A tryptophan on a strand of an Actinomycetes acetyltransferase is the landmark of this binding site, which also takes in a loop bearing glutamate and methionine and a short helix bearing serine and arginine. The binder is an antibody Fv. Every structure and outcome here is computed, and none rests on a binding measurement.

Target: MSDIVVRPARPDELPAVGEVTVAAYRADGYLDDGDGRAYTRSLRDAARRAEHAHLLVAVDGAGELVGTATVAEPGSALAEMCGEGEAELRMVAVAPHARGRGVGESLTRASLDLACERGARRMVLCSLAAMTTAHRLYERLGFDRVPSRDWYTDGGLLLMAFTKDL

Starting design: VH: EVQLVQSGAEVKKPGASVKVSCKASGYIYKREVLHWVRQAPGQGLEWIGGIQLYNGKAVYRRKFQGRVTMTADTSTSTVYMELSSLRSEDTAVYYCARHEGPVPFPVWGQGTLVTVSS VL: DVQVTQSPSSLSASVGDRVTITCRSSQSLLYSYGKHSLSWYLHKPGKAPQLLIYEASKRASGVPDRFSGSGSGTDFTLTISSLQPEDFATYYCMQYLTLPQTFGQGTKVEIK

Here is the predicted structure of the unmutated complex.
């Protein structure tokens, strides 16, 4: 739908951002194992994400928050894999009821634009192996797989690495 | 330039344990993984396992499961590999190595000779 | 686990010879369009392994152009177009598509 707007999150939206993030991950079953409960607290803490990273929201024509993404830079508390010249895309979430409307693509494109504007030469991300819909989106948007950067969560789930030159 | 510096050579008796360190210099990101590879005399290269520096998550080759433990000290950017219940066939040079982006193992430590003898 | 097998186990050659070493994987190493998780290393006694080729065909930084890699799917080749004195060593292929990362058994290139 052409009414999706991606912009920085406002301070009063932070609790809602946290809840959309958790709802999206829970709906896909990504929070069902042992380390998923600790990760839930991290996903819900949108204030910490906004403090240490660039927190984006997707809003529809009715003003409803329908998605979020986090862009981290080297040295940030939220940067886990990005190094010099890179930005890192994390915690992309689309509200379950808003799926199939291009929200994930809008968030990802805005994140790439932001990283480029801030001087990054490459965007990096990790995605759980089970997130096959997200993998297809990243491939469609020109991300490449980088198997040498794969690893595992504390709970033993495979994280697949992707990169895109900017 | 990133470097990997390992602890010195060790001589051990069968049944003992050995702990080898690998210190990484330069910028280390949270998802950095350090890998261990060994070569016994007259044998090829053999991957042992790896550990993500920041979260301590290790994955081991099945052959070594139960005998190897990898740990990490983020404050010093150092990983450790401990191999227990040593046998003569564990005599080898032990290397740490790291990937750099899409490039597999362009960086290796200098190697640590572990000799297991009676 | 993914196995990689090299051929030959050893060979004798003279300076200037063209040398070919093959590596066969138990499954396809394709991970992206046209890209394969296969690398080649040179290893001399007393030294750390040296990366030569990655993604089946890309030369690593500083590697002379006499080294080239080719192949796809399950079958890969390292070629040394004109063997030099410093090239007498043992060569290993490695797959890095999935853990455990696995090496071939090695190919020893000896002076004739």
């Amino acid at each position: 739908m052409s009414d999706i707007v991606v912009r920085p999150a406002r301070p009063d939206e932070l609790p809602a951002v946290g809840e959309v993030t958790v709802a999206a991950y829970r709906a896909d079953g990504y929070l069902d194992d042992g380390d998923g409960r600790a990760y839930t607290r991290s996903l819900r803490d949108a204030a910490r994400r906004a403090e240490h990273a660039h927190l984006l929201v997707a809003v529809d024509g009715a003003g409803e928050l329908v998605g979020t993404a986090t862009v981290a830079e080297p040295g940030s508390a939220l940067a886990e894999m990005c190094g010099e010249g890179e930005a890192e895309l994390r915690m992309v979430a689309v509200a379950p009821h808003a799926r199939g409307r291009g929200v994930g693509e809008s968030l990802t494109r805005a994140s790439l634009d932001l990283a480029c504007e801030r001087g990054a030469r490459r965007m990096v991300l990790c995605s759980l192996a089970a997130m096959t819909t997200a993998h297809r989106l990243y491939e469609r948007l020109g991300f490449d797989r980088v198997p040498s950067r794969d690893w595992y969560t504390d709970g033993g789930l495979l994280l697949m690495a992707f990169t895109k030159d900017l | 330039e990133v470097q990997l510096v390992q602890s010195g050579a060790e001589v051990k008796k069968p049944g003992a344990s050995v702990k080898v360190s690998c210190k990484a210099s330069g910028y280390i990101y949270k998802r950095e993984v350090l890998h261990w590879v060994r070569q016994a005399p007259g044998q090829g290269l053999e991957w042992i396992g790896g550990i993500q520096l920041y979260n301590g998550k290790a994955v081991y080759r099945r052959k070594f499961q139960g005998r190897v433990t990898m740990t990490a000290d983020t404050s010093t950017s150092t990983v450790y590999m401990e191999l227990s219940s040593l046998r003569s066939e564990d005599t080898a040079v032990y290397y740490c190595a790291r990937h750099e982006g899409p490039v597999p193992f362009p960086v290796w430590g200098q190697g640590t000779l572990v000799t297991v003898s009676s | 686990d993914v196995q990689v097998t090299q051929s030959p186990s050893s060979l004798s050659a003279s300076v200037g010879d063209r040398v070919t070493i093959t590596c066969r994987s138990s499954q396809s190493l394709l991970y992206s369009y046209g890209k394969h998780s296969l690398s080649w290393y040179l290893h001399k006694p007393g030294k750390a392994p040296q990366l030569l080729i990655y993604e089946a065909s890309k030369r690593a930084s500083g590697v002379p152009d006499r080294f080239s890699g080719s192949g796809s799917g399950t079958d890969f080749t390292l070629t040394i177009s004109s063997l030099q004195p410093e090239d007498f060593a043992t060569y290993y292929c490695m797959q890095y598509l999935t853990l455990p990362q696995t090496f071939g058994q090695g190919t020893k290139v000896e002076i004739k």

Binder residues are marked HC (heavy chain) or LC (light chain), and unmarked residues belong to the target. Numbering runs sequentially along each chain.

Trial 1. If you try HC R31N + HC P102R + LC Y31T + LC S37Y, what predicted change in binding do you anticipate?

Result: A large decline. The variant has no reliable placement on the target. It gives up the arginine that forms a salt bridge with E80 and the ring that lies against R145 and P147, either of which may matter.

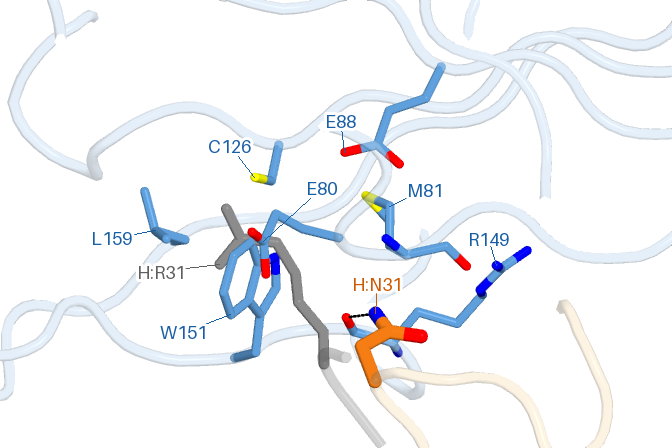
HC R31N near E80 and M81, with the old side chain gray, the new one orange and target residues blue. In every panel, a dashed line is a polar contact in that particular model; the discussion ignores those that don't recur across predictions.

Trial 2. Is HC V33I + HC P102W + LC S37W predicted to give the target a stronger partner than the starting design?

Result: No, a far weaker one, with no dependable bound structure. HC V33 rests against W151, while HC P102 only grazes V146 and S148, and LC S37 grazes P147. Two new tryptophans may crowd that stretch.

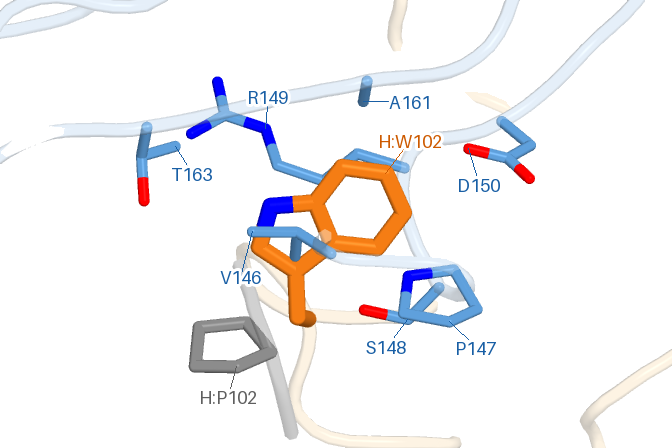
HC P102W beside V146, P147 and S148, overlaid on the earlier pose.

Trial 3. True or false: HC Y29F + HC G50A + HC G101Y costs the binder some predicted binding?

Result: True, a great deal, and the new contacts are uncertain. HC Y29 originally meets M81, HC G50 brushes W151, and the HC G101 backbone hydrogen-bonds to S148. Replacing both glycines could cost room or backbone freedom.

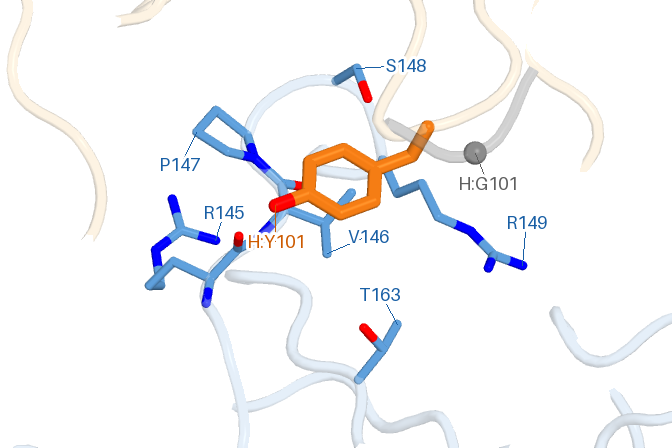
HC G101Y near S148 and R149, overlaid on the earlier pose.

Trial 4. Claim: HC K30I + HC K57E + HC G101Y + LC Y31D leaves predicted binding about equal. True or false?

Result: False; it is far worse, and no convincing complex emerges. All the replaced residues make contacts: HC K30 with A77 and E80, HC K57 with W151 and Y152, HC G101 with S148, and LC Y31 with R145 and P147. Their effects cannot be separated.

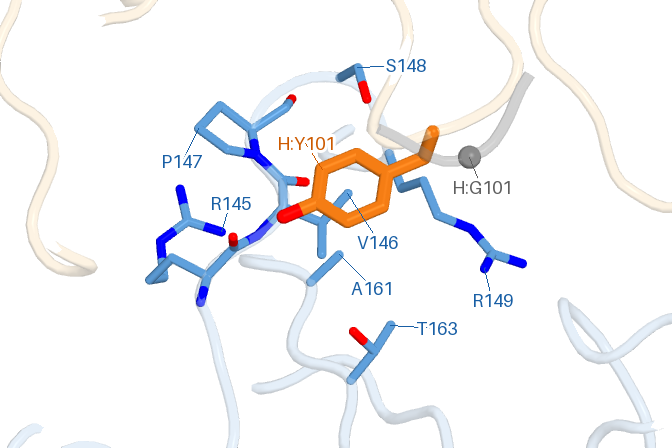
HC G101Y beside P147, S148 and R149, superimposed on the earlier pose.

Trial 5. What would you expect HC K30Y + HC Q52Y + HC H99N + LC Y96F to do to modelled binding?

Result: A steep decline, leaving the binder's position unclear. Tyrosines replace flexible side chains against E80 and W151, where rigid rings may fit poorly. The other mutations alter residues beside S148.

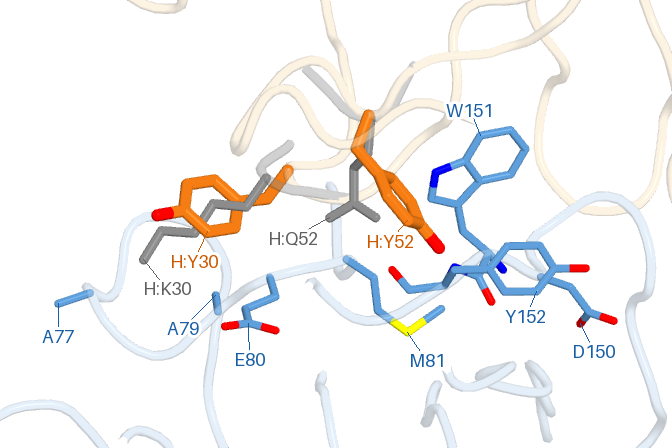
HC Q52Y + HC K30Y near W151 and E80, overlaid on the earlier pose.

Trial 6. Can you tell whether HC Y29I alone makes a stronger predicted partner?

Result: Yes, a stronger one, and it becomes the best design so far. Both side chains lie against M81, so the contacts alone do not explain the gain. A compact, branched hydrocarbon may suit the methionine better.

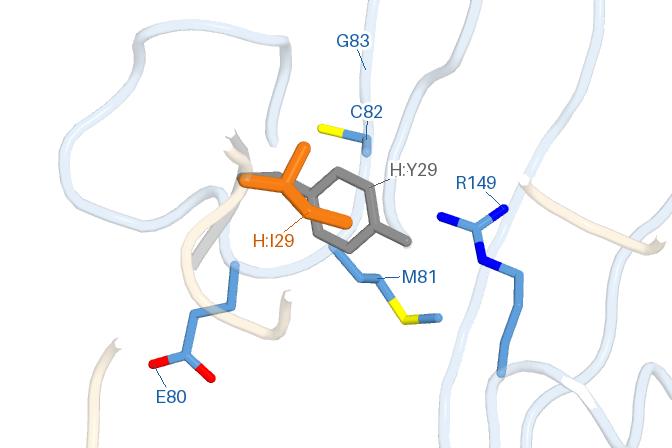
HC Y29I beside M81 and C82.

Trial 7. True or false: HC I29Y + HC V33A + HC K57V + HC H99N sacrifices some computed binding?

Result: True, binding is lost. Yet HC V57 extends its contacts to T153 and D154, and HC N99 adds a hydrogen bond to the S148 backbone. The restored tyrosine, now against C82 and G83 instead of M81, is a plausible cause, as is the smaller alanine against W151.

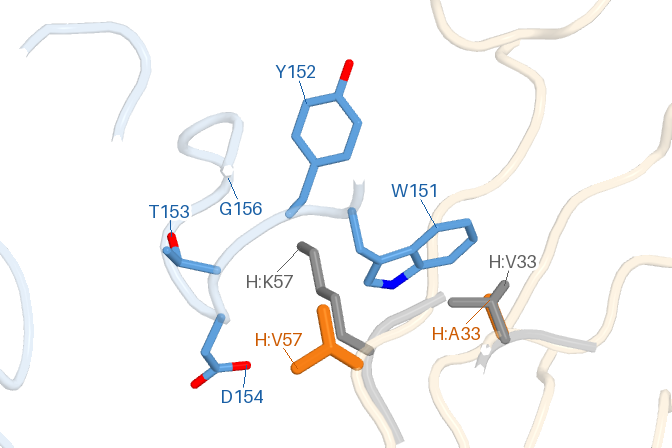
HC K57V + HC V33A along W151, Y152, T153 and D154.

Trial 8. Claim: the HC K57N + HC V103N + LC S32R + LC Y96H variant is predicted to bind about as well as the best design so far. True or false?

Result: False; it fares far worse and has no trustworthy placement. The mutations alter the residues lying against Y152 and S148, and put a long arginine where serine just reaches D144. Which change hurts is unresolved.

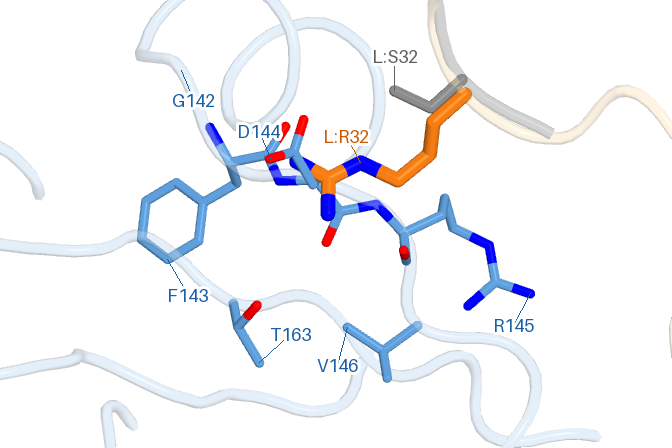
LC S32R near D144 and R145, overlaid on the earlier pose.

Trial 9. If you introduce HC I29R + HC G56S + HC K57I + HC H99N, what binding prediction do you anticipate?

Result: A large decline, without a reliable complex to inspect. Charged arginine may be a poor substitute for isoleucine against nonpolar M81. HC G56 has no lasting target contact, but replacing it could reshape its loop.

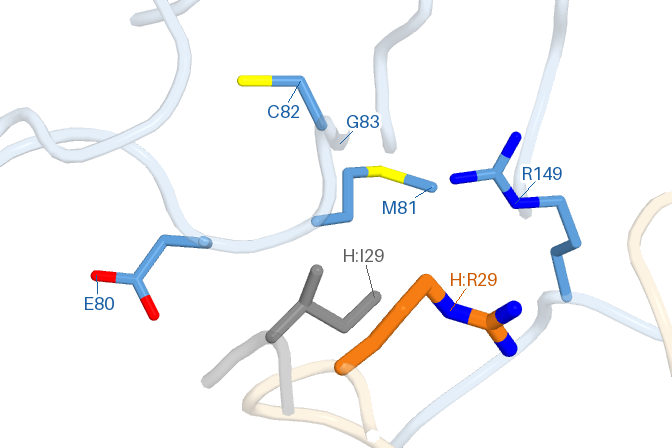
HC I29R near M81 and R149.

Trial 10. Does HC R31K + HC K57V + HC G101D + HC P102E give the target a stronger predicted partner?

Result: Yes, and these mutations join HC Y29I in the best design so far. HC D101 keeps the backbone hydrogen bond to S148 and adds salt bridges to R122 and R149, despite lying near the like-charged E86. HC E102 also pairs with R122.

HC K31 preserves the E80 salt bridge, reaches C126 and avoids the old arginine's closeness to positive R90. HC V57 lies along W151 through D154. Better charge matching probably helps, though no mutation is tested alone.

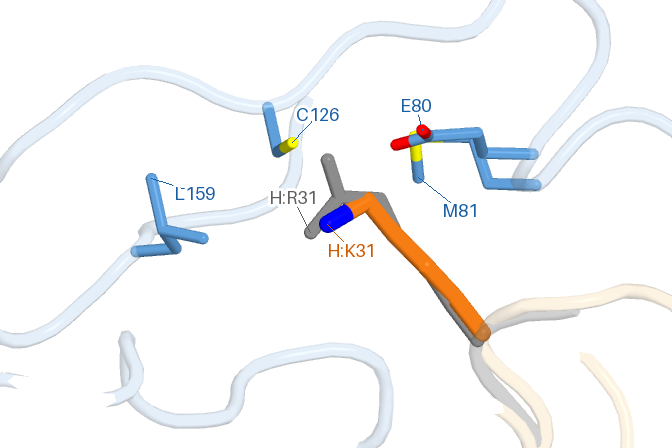
HC R31K with E80, M81 and C126.

Trial 11. True or false: HC I29V + LC Y31P + LC S32T + LC L99Y weakens modelled binding?

Result: True, severely. The shorter valine scarcely reaches M81, LC P31 keeps R145 but loses P147, and LC Y99 keeps Y152 but loses W151. HC K30 also loses its hydrogen bonds to A77 and E80. New contacts from HC K31 to W151 and HC Q52 to Y152 apparently cannot compensate.

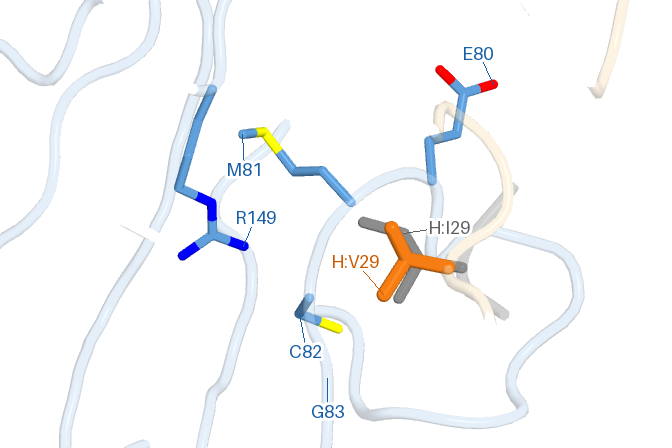
HC I29V beside E80 and M81.

Trial 12. Claim: HC N55D + HC H99N + HC P106A makes little difference to predicted binding. True or false?

Result: False; it improves, and all these mutations are kept. Where histidine simply rests against S148, asparagine also hydrogen-bonds to its backbone, and the HC E102 backbone gains a bond to that serine. The other mutated positions make no consistent target contact before or after, although they could act indirectly.

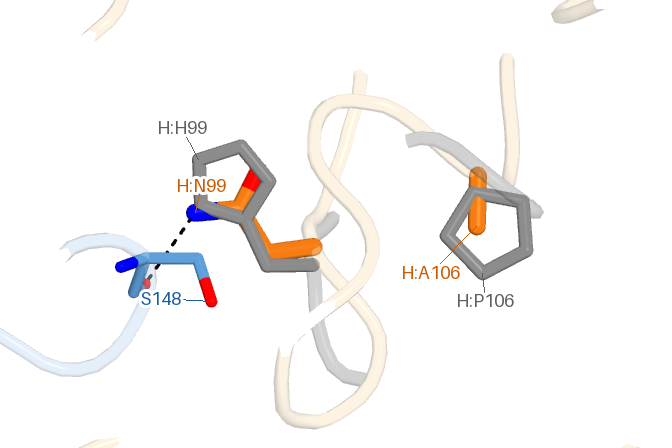
HC H99N + HC P106A, shown with S148.

Trial 13. What predicted effect on binding would you expect from HC G50L alone?

Result: A decline. Glycine brushes W151, whereas leucine brushes Y152. HC V33 loses W151, and HC K31 loses both M81 and its E80 salt bridge, despite gains elsewhere around W151 and Y152. The added bulk seems to shift the neighbouring contacts.

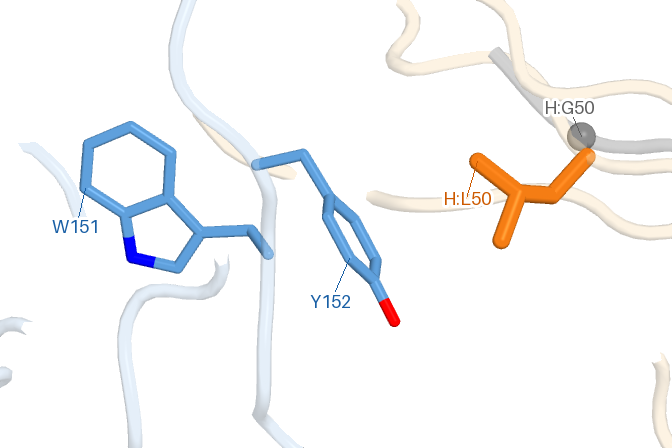
HC G50L beside W151 and Y152.

Trial 14. Is HC V33I + HC G50A + HC V103P + LC Y96W computed to make a stronger partner than the best design so far?

Result: No, a much weaker one, with no credible bound arrangement. Extra bulk near W151 or P147 could be responsible, as could a proline stiffening the binder's loop near S148.

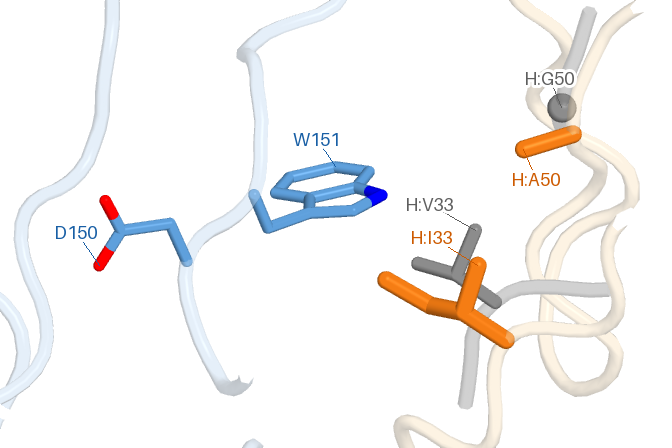
HC V33I + HC G50A near D150 and W151.

Trial 15. True or false: HC V33L + LC S37F + LC A60L + LC Q101Y costs the binder some predicted binding?

Result: False; it gains binding, and the mutations are kept. HC L33 maintains contact with W151, while LC F37 lies against R145 and P147, where serine only grazed the proline. LC Y101 lightly touches P147 and S148, and LC L60 makes no lasting contact.

Elsewhere, LC Y31 hydrogen-bonds to E139 and HC Q52 to the Y152 backbone, while some contacts disappear, including that of HC H35 with W151. Broader light-chain contact may explain the gain.

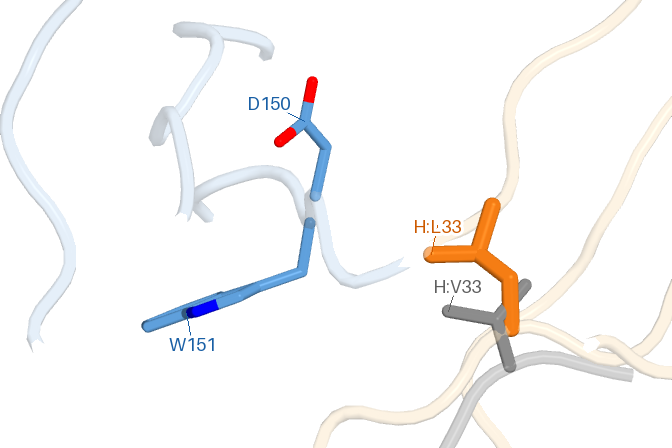
HC V33L beside D150 and W151.

The overall best design combines the mutations of trials 6, 10, 12 and 15, and is predicted to bind far better than the start.

Final design: VH: EVQLVQSGAEVKKPGASVKVSCKASGYIIKKELLHWVRQAPGQGLEWIGGIQLYDGVAVYRRKFQGRVTMTADTSTSTVYMELSSLRSEDTAVYYCARNEDEVPFAVWGQGTLVTVSS VL: DVQVTQSPSSLSASVGDRVTITCRSSQSLLYSYGKHFLSWYLHKPGKAPQLLIYEASKRLSGVPDRFSGSGSGTDFTLTISSLQPEDFATYYCMQYLTLPYTFGQGTKVEIK

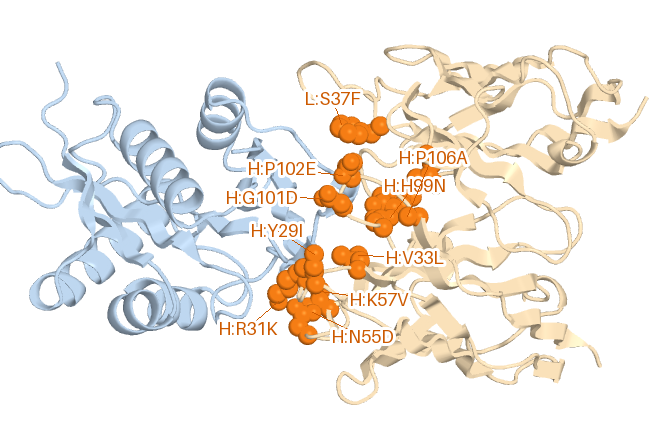
The final complex, with the target pale blue, the binder pale orange and side chains that differ from the start as orange spheres.

Against this target, the predictions favor aliphatic side chains on the nonpolar landmarks: HC I29 on M81, HC L33 on W151, and HC V57, HC V59 and LC L99 on Y152. Of these, only HC I29 is supported by a mutation tested alone. Aromatic LC Y31 and LC F37 cover the surface around R145.

Around that packing, they favor complementary charges: HC K30 and HC K31 at E80, HC D101 at R122 and R149, and LC K35 at D144. The amides of HC Q52 and HC N99 suit the backbones of Y152 and S148, while LC Y31, LC S32 and LC Y33 hydrogen-bond to E139.

The predictions disfavor leucine in place of HC G50 and tyrosine in place of HC I29. More tentatively, since these changes come only in combinations, they argue against tyrosine at HC 101, isoleucine at HC 33 and removing the ring of LC Y31.